The binder covers a largely helical surface of the toxin ParE1/3/4 from Enterobacterales, along with neighbouring loops and short stretches of strand. It is a nanobody (VHH) of 117 residues, and all three of its CDR loops reach this surface.

Target sequence: MGTFTLTDDAKEDLKEVKAYSLQHWNSAITRVYLQGMRNTMQIVADNDMGIDISAETWPGILCWPYERHSFFFVRVKGVIQVIGILHQSRLPKVLLKRRPA

Starting nanobody: QLQLVESGGGLVQAGGSMRLSCAASGSLAGAMMGWHRQAPGKQRELVAAISGTATYYDDSVKGRFTISRDNTKNTVYLQMNSLKVEDTAVYYCARYDYGLMDLDAYWGQGTQVTVSS

Backbone model:
Amino acid sequence: MGTFTLTDDAKEDLKEVKAYSLQHWNSAITRVYLQGMRNTMQIVADNDMGIDISAETWPGILCWPYERHSFFFVRVKGVIQVIGILHQSRLPKVLLKRRPA
Amino acid sequence: QLQLVESGGGLVQAGGSMRLSCAASGSLAGAMMGWHRQAPGKQRELVAAISGTATYYDDSVKGRFTISRDNTKNTVYLQMNSLKVEDTAVYYCARYDYGLMDLDAYWGQGTQVTVSS
Repeated sequence: MGTFTLTDDAKEDLKEVKAYSLQHWNSAITRVYLQGMRNTMQIVADNDMGIDISAETWPGILCWPYERHSFFFVRVKGVIQVIGILHQSRLPKVLLKRRPA
Repeated sequence: QLQLVESGGGLVQAGGSMRLSCAASGSLAGAMMGWHRQAPGKQRELVAAISGTATYYDDSVKGRFTISRDNTKNTVYLQMNSLKVEDTAVYYCARYDYGLMDLDAYWGQGTQVTVSS
């Protein structure tokens, strides 16, 4: 079984998704959406899944879609580190400020 | 334009089972879907929802109802077992849209479920 972790930036992205959802939907709908996202991250961590998006970001970055969002991650030996969560309408280039030095 | 059409409703005796279907005119891959119901004189209430592999059930239906979907048929199902008279309602299929600028839901026309004692 693989594992996933979130960077501080990805945790903030997740908080924003939750907050926006709660403004417009009830807590039950918000909870199922967020749990589906976590389940999908676990599935990606458990399997060798990921779409190479290096051309739009930087080397080593993978992505996977979930509903209207995508999450972006690096993978090392069955562990994924999620570095960002973006709504599908946003371009991956917004992540460039998050590239490690 | 997405259209949702519910089917499978009808009359059933208490203790019985029924499966509702919600057919979509377009792809449901990656969509968050739900079933709501509205009993006479009551407000529409969420019964069950599915997003990815996560599901939600209202406490009144847990253990009796199961939501599922078949993306190859663009169809969402609600399997209802151990039906009770209080499950009598019009059941609506919904697709939720997490837009950047708004959150909305697309609704079907509804299908009547009547549970007789």

Nothing here rests on binding measurements: the structures and the effects of the replacements are all predicted. Residues are numbered sequentially along each chain, without an antibody numbering scheme. Each round is compared with the baseline, the best design up to that point.

## Round 1: positions 98 and 99

In CDR3, Tyr98 to Ile is paired with Gly99 to Thr, and predicted affinity is far lower. In the baseline, Tyr98 lies among target residues Val17, Tyr20, Ser21, Trp25, Tyr33, Arg68, His69 and His87. It hydrogen-bonds to the backbone of Val17, while its own backbone bonds to His87. Gly99 only grazes the target's Tyr20 and His87. The variant cannot be placed reliably, and this round alone cannot divide the loss between the replacements.

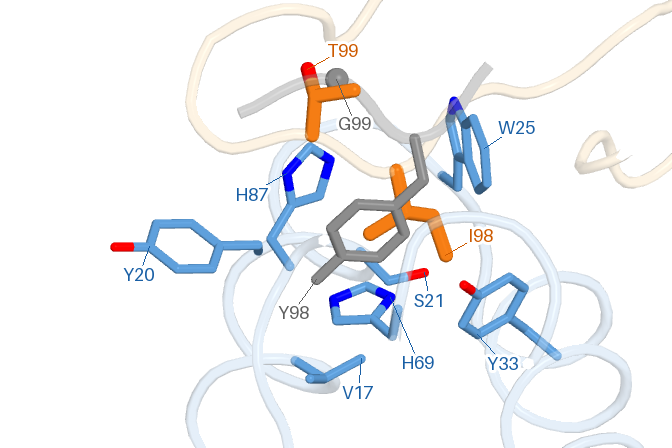
Tyr98 to Ile and Gly99 to Thr, with old side chains in gray, new ones in orange, and target residues including Tyr20, Trp25 and His87 in blue. These views use one predicted model apiece and draw its polar contacts as dashes; the text goes by what most predictions agree on, which may be fewer bonds.

## Round 2: position 98

Tyr98 to Ile by itself is predicted to be very harmful. Isoleucine still meets the target's Trp25 and Tyr33, but loses the hydrogen bonds and the rest of the tyrosine's packing. A short, branched side chain probably cannot fill a site that accommodates an aromatic ring, and it has no hydroxyl to offer Val17. A large loss therefore needs no change at position 99.

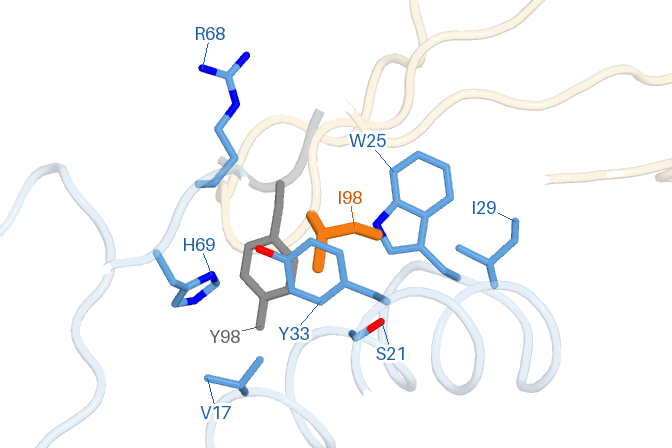
Tyr98 to Ile, with target residues including Val17, Trp25 and Tyr33.

## Round 3: position 51

With Ser51 to Leu in CDR2, predicted affinity is much lower. The serine rests against the target's Val32 and hydrogen-bonds to Tyr66 and Glu67. No dependable binding geometry emerges for the variant, but a leucine side chain cannot make these bonds and may also be too bulky.

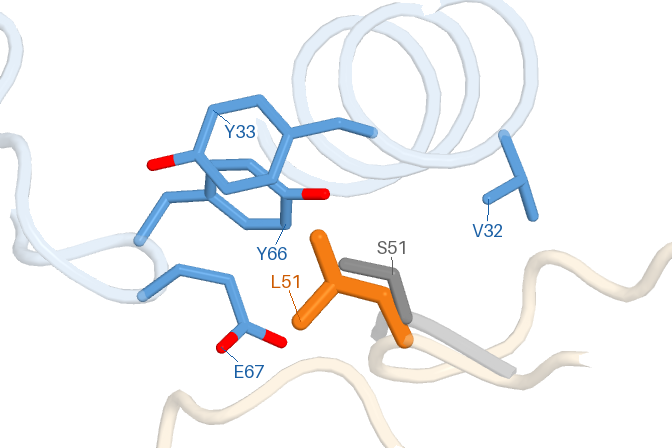
Ser51 to Leu, with the variant laid onto the baseline's pose beside target residues Val32, Tyr33, Tyr66 and Glu67.

## Round 4: position 95

Arg95 to Ser, at the start of CDR3, is predicted to be strongly harmful. The binder's arginine sits near the target's Arg68, so removing it might be expected to ease repulsion between positive charges. Instead, the variant's placement becomes uncertain. The contacts do not explain this; Arg95 may help hold CDR3 in shape.

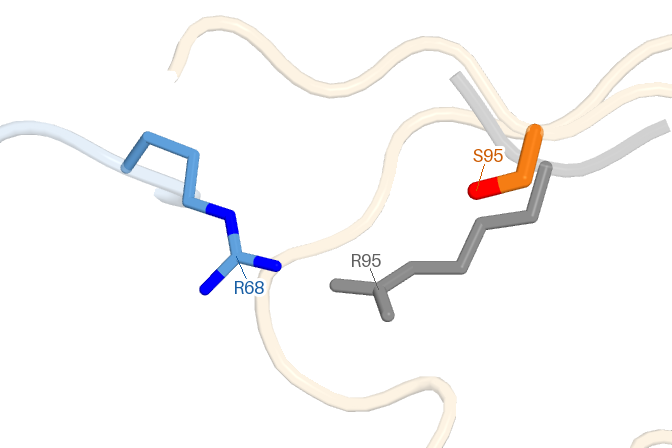
Arg95 to Ser, shown with the target's Arg68.

## Round 5: position 31

Ala31 to Tyr in CDR1 gives higher predicted affinity and enters the baseline. Position 31 keeps its backbone hydrogen bond to the target's Glu67, and the new side chain lies against Arg68 and hydrogen-bonds to it. The backbone of the binder's Gly30 also bonds to Arg68.

Elsewhere on the binder, Arg95 is no longer close to Arg68, Asp97 loses its salt bridge to that residue, and Met32 loses its backbone bond to Glu67. Aromatic rings pair well with arginine's flat charged group, and the new arrangement apparently outweighs the losses.

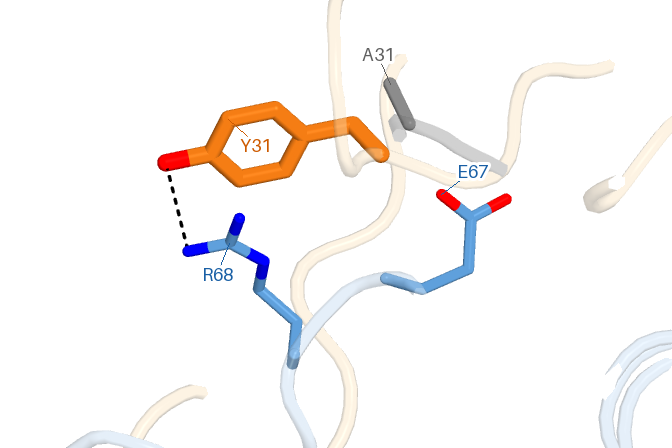
Ala31 to Tyr, beside the target's Glu67 and Arg68.

## Round 6: position 56

Predicted affinity is far lower after Tyr56 to Val in CDR2. The tyrosine covers Ala28 and Val32, on successive turns of a target helix, whereas valine reaches only Val32. These small hydrophobic residues seem to need a broad side chain lying across them.

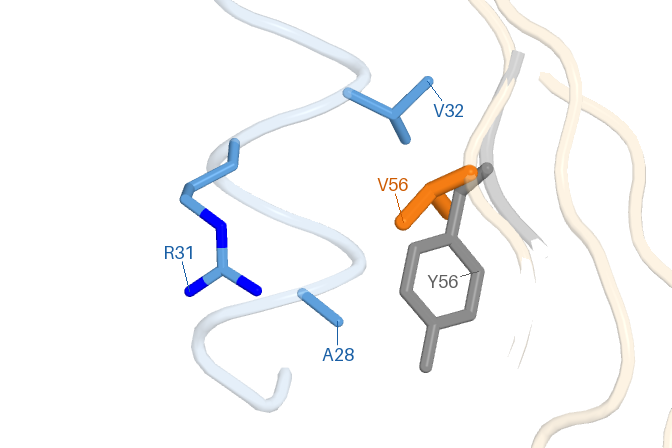
Tyr56 to Val, with target residues Ala28, Arg31 and Val32.

## Round 7: position 51

Ser51 to Gly is predicted to be very harmful. The variant has no reliable modelled position, and glycine lacks the side chain with which serine engages the target's Val32, Tyr66 and Glu67. Since both shrinking and enlarging this residue are costly, crowding cannot be the whole explanation. The missing hydroxyl is a likely common cause.

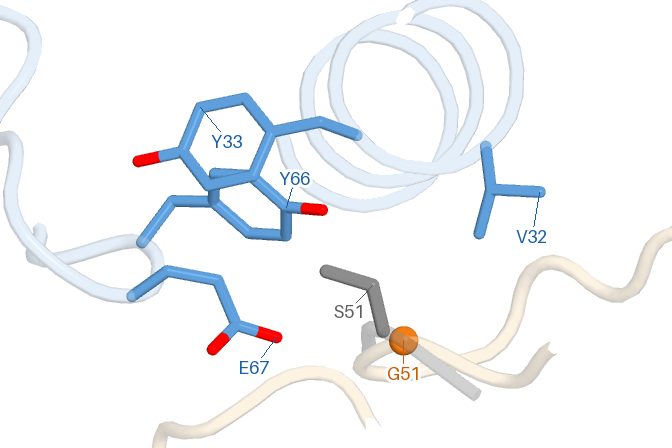
Ser51 to Gly, with target residues Val32, Tyr33, Tyr66 and Glu67.

## Round 8: position 54

The CDR2 replacement Ala54 to Trp leaves predicted affinity much lower. Alanine fits against Gln35 on a target helix, while the tryptophan variant cannot be positioned with confidence. The loop probably runs too close to the helix to admit a large indole ring.

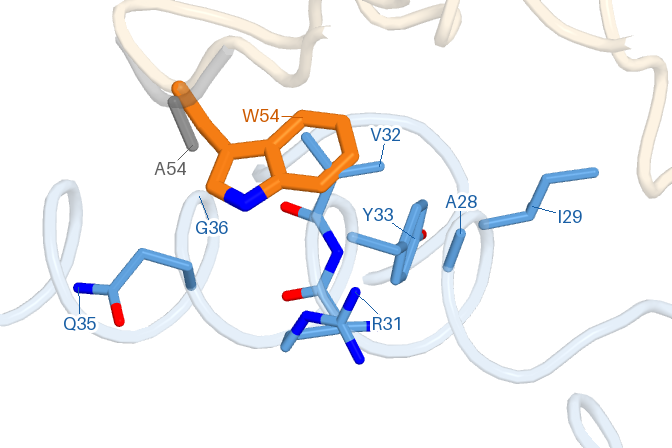
Ala54 to Trp, with the variant superimposed on the baseline's pose near target residues including Val32, Gln35 and Gly36.

## Round 9: position 104

Asp104 to Thr in CDR3 is predicted to be helpful, and it joins Tyr31 in the baseline. The aspartate has no consistent contact with the target, and threonine only brushes the target's Trp25. The gains lie next door: the backbones of the binder's Met101 and Asp102 hydrogen-bond to the target's Tyr20, and the binder's Leu103 settles against Trp25. These contacts also occur in the starting model, so threonine may be steadying a loop shape that is already accessible.

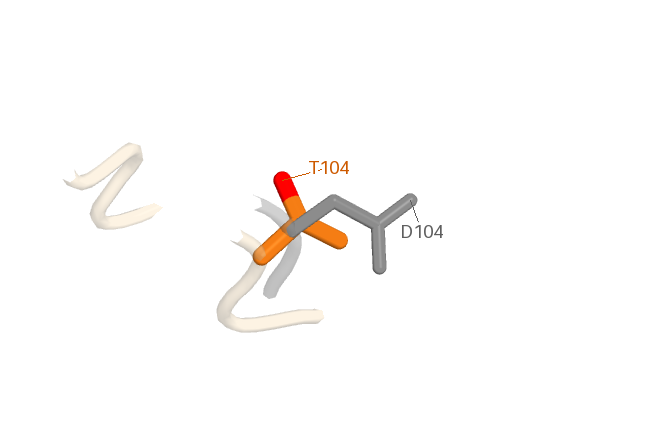
Asp104 to Thr, with no target residue near enough to be drawn.

## Round 10: position 98

For Tyr98 to Trp, predicted affinity is lower. Tryptophan preserves much of the packing and the backbone bond to the target's His87, but loses the hydrogen bond to Val17. Both this position and the binder's Met32 also lose contact with the target's Trp25. The penalty is milder than isoleucine's in round 2, which suggests that an aromatic ring supplies part of what is needed, and tyrosine's shape and hydroxyl the rest.

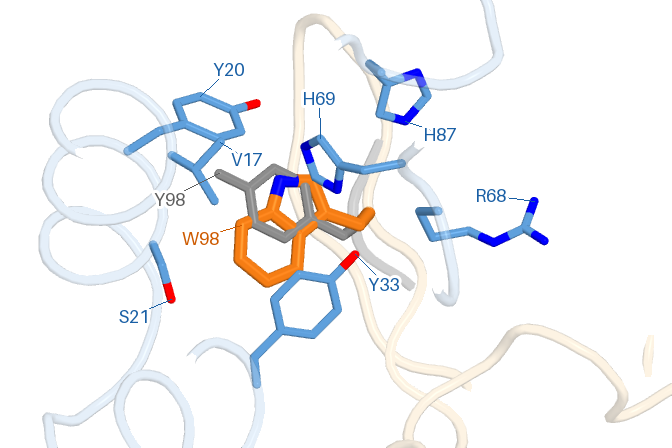
Tyr98 to Trp, among target residues including Val17, Tyr20, Tyr33 and His87.

## Round 11: positions 101 and 105

Together, Met101 to Tyr and Ala105 to Thr in CDR3 are predicted to be helpful, and both pass into the baseline. Position 101 makes the same backbone hydrogen bond to the target's Tyr20 as before. Thr105 hydrogen-bonds to the target's Trp25, where alanine has no lasting contact. In addition, the binder's Ala49 now meets the target's Val32, and its Leu100 backbone bonds to His87. The new threonine bond is a plausible contributor, but this round does not separate the replacements.

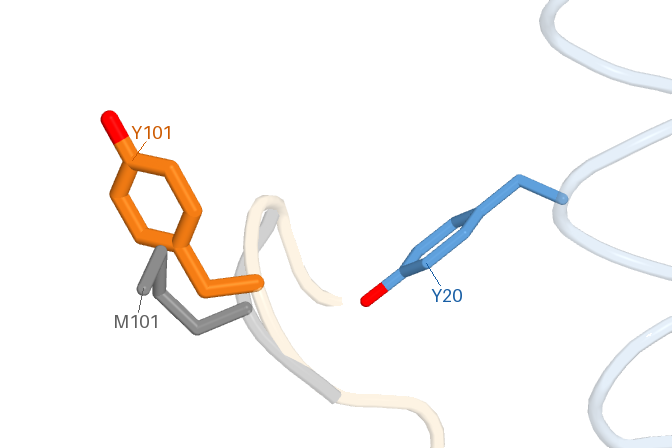
Met101 to Tyr, shown with the target's Tyr20.

## Round 12: positions 52 and 53

Combining Gly52 to Tyr with Thr53 to Arg in CDR2 makes predicted affinity far lower. Tyr52 keeps glycine's backbone bond to the target's Glu67 and adds packing against Thr40 and Tyr66. Arg53 reaches the target's Ile43, and a backbone bond to Asn39 takes the place of threonine's hydrogen bond.

However, the binder's Ala49 and Ser51 stop packing against the target's Val32, and Ser51 trades its bond to Glu67 for one to the Val32 backbone. The added bulk may disturb the close fit around Ser51, though either replacement could be responsible.

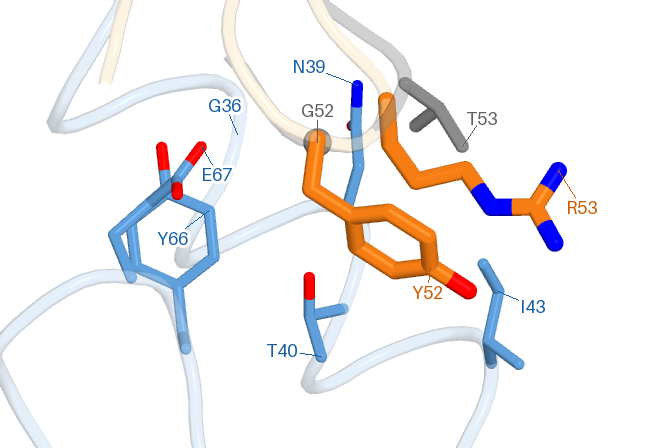
Gly52 to Tyr and Thr53 to Arg, with target residues including Asn39, Thr40, Ile43, Tyr66 and Glu67.

## Round 13: positions 49 and 96

Ala49 to Tyr in CDR2, made alongside Tyr96 to Thr in CDR3, is predicted to be severely harmful. Despite its size, Tyr49 only skims the target's Ile29 and Val32, whereas alanine sits against Val32. Thr96 retains contact with the target's Trp25 but gives up Ile29. The binder also loses the bonds from Tyr101 to Tyr20 and from Thr105 to Trp25.

A restored salt bridge from Asp97 to the target's Arg68 and a backbone bond from Leu100 to Tyr20 evidently do not compensate. Poorer coverage of the hydrophobic surface is a likely cause, with each replacement's share unknown.

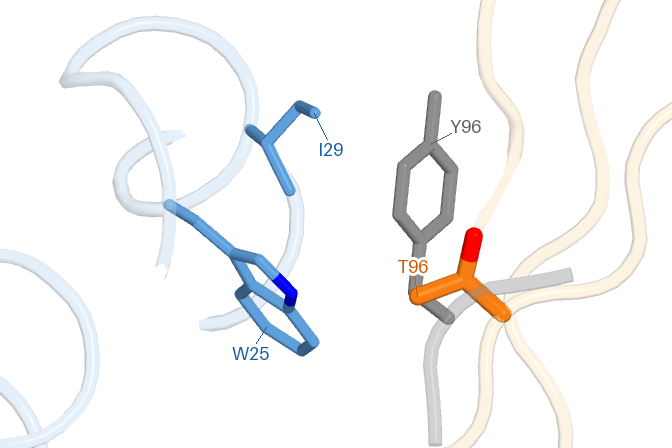
Tyr96 to Thr, beside the target's Trp25 and Ile29.

## Round 14: position 51

Ser51 to Lys brings much lower predicted affinity. Lysine might seem a good partner for the target's acidic Glu67, yet the variant yields no trustworthy binding geometry. Taken with leucine and glycine, this points to a site suited to a short hydrogen-bonding side chain between the target's Val32, Tyr66 and Glu67.

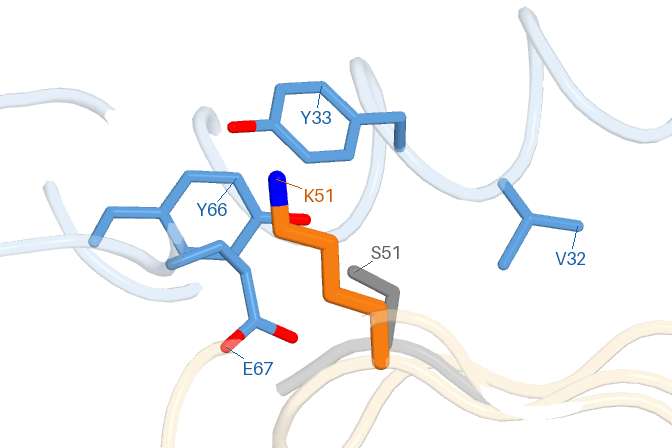
Ser51 to Lys, with the variant overlaid on the baseline's pose next to target residues Val32, Tyr33, Tyr66 and Glu67.

## Round 15: position 101

Tyr101 to Thr is predicted to be harmless, with about the same modelled affinity, and the baseline keeps tyrosine. Like methionine and tyrosine, threonine bonds to the target's Tyr20 through its backbone. The side chain seems to matter little, which hints, without proving it, that Thr105 contributes more to round 11.

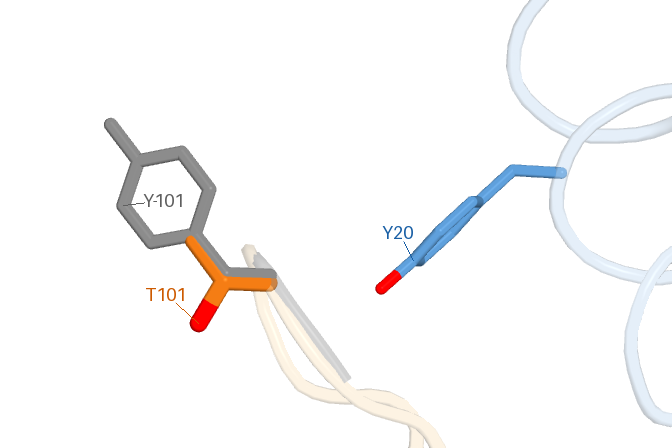
Tyr101 to Thr, shown with the target's Tyr20.

## Round 16: positions 32 and 55

When Met32 to Thr in CDR1 accompanies Thr55 to Val in CDR2, predicted affinity is lower. Methionine nestles among the target's Trp25, Ile29, Val32 and Tyr33, and threonine exchanges that packing for hydrogen bonds to Glu67. Position 55 makes only glancing contact with Val32 either way.

The binder's Gly30 and Tyr31 lose their backbone bonds to the target, while Ser51 and Gly52 gain backbone bonds to Tyr66. Lost hydrophobic packing plausibly explains the decline, although neither replacement is tested alone.

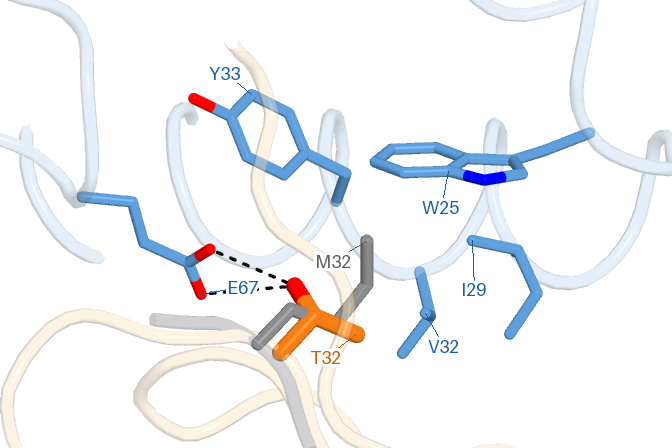
Met32 to Thr, with target residues Trp25, Ile29, Val32, Tyr33 and Glu67.

## The resulting design

The best design is the baseline from round 11, carrying Ala31 to Tyr, Met101 to Tyr, Asp104 to Thr and Ala105 to Thr. Its predicted affinity is far higher than the starting nanobody's, and its interface is modelled with confidence.

Final sequence: QLQLVESGGGLVQAGGSMRLSCAASGSLAGYMMGWHRQAPGKQRELVAAISGTATYYDDSVKGRFTISRDNTKNTVYLQMNSLKVEDTAVYYCARYDYGLYDLTTYWGQGTQVTVSS

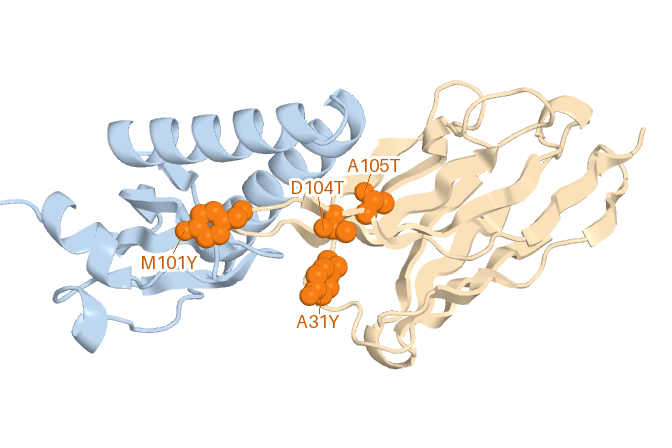
The whole final complex, with the target in pale blue, the binder in pale orange, and side chains that differ from the start as orange spheres.

## What this target wants from a binder

The predictions favor tyrosine at binder position 98, where it combines extensive packing with a hydrogen bond to the target backbone. They also favor large hydrophobic or aromatic side chains over the target's Trp25, Ala28, Ile29, Val32 and Tyr33. The binder's Tyr56 is the clearest case, while support for Met32 and Tyr96 comes from paired replacements.

In CDR2, the preference is for serine at 51 and compact residues at 52 to 54. Elsewhere, the models favor Tyr31 against the target's Arg68, threonine at 104, and probably threonine at 105. Position 101 binds through its backbone and tolerates a different side chain.

The predictions argue against adding bulk at positions 51 to 54, shrinking the interface tyrosines, or trading hydrophobic packing for polar contacts. They also caution against removing the binder's Arg95 merely because its charge looks unfavorable.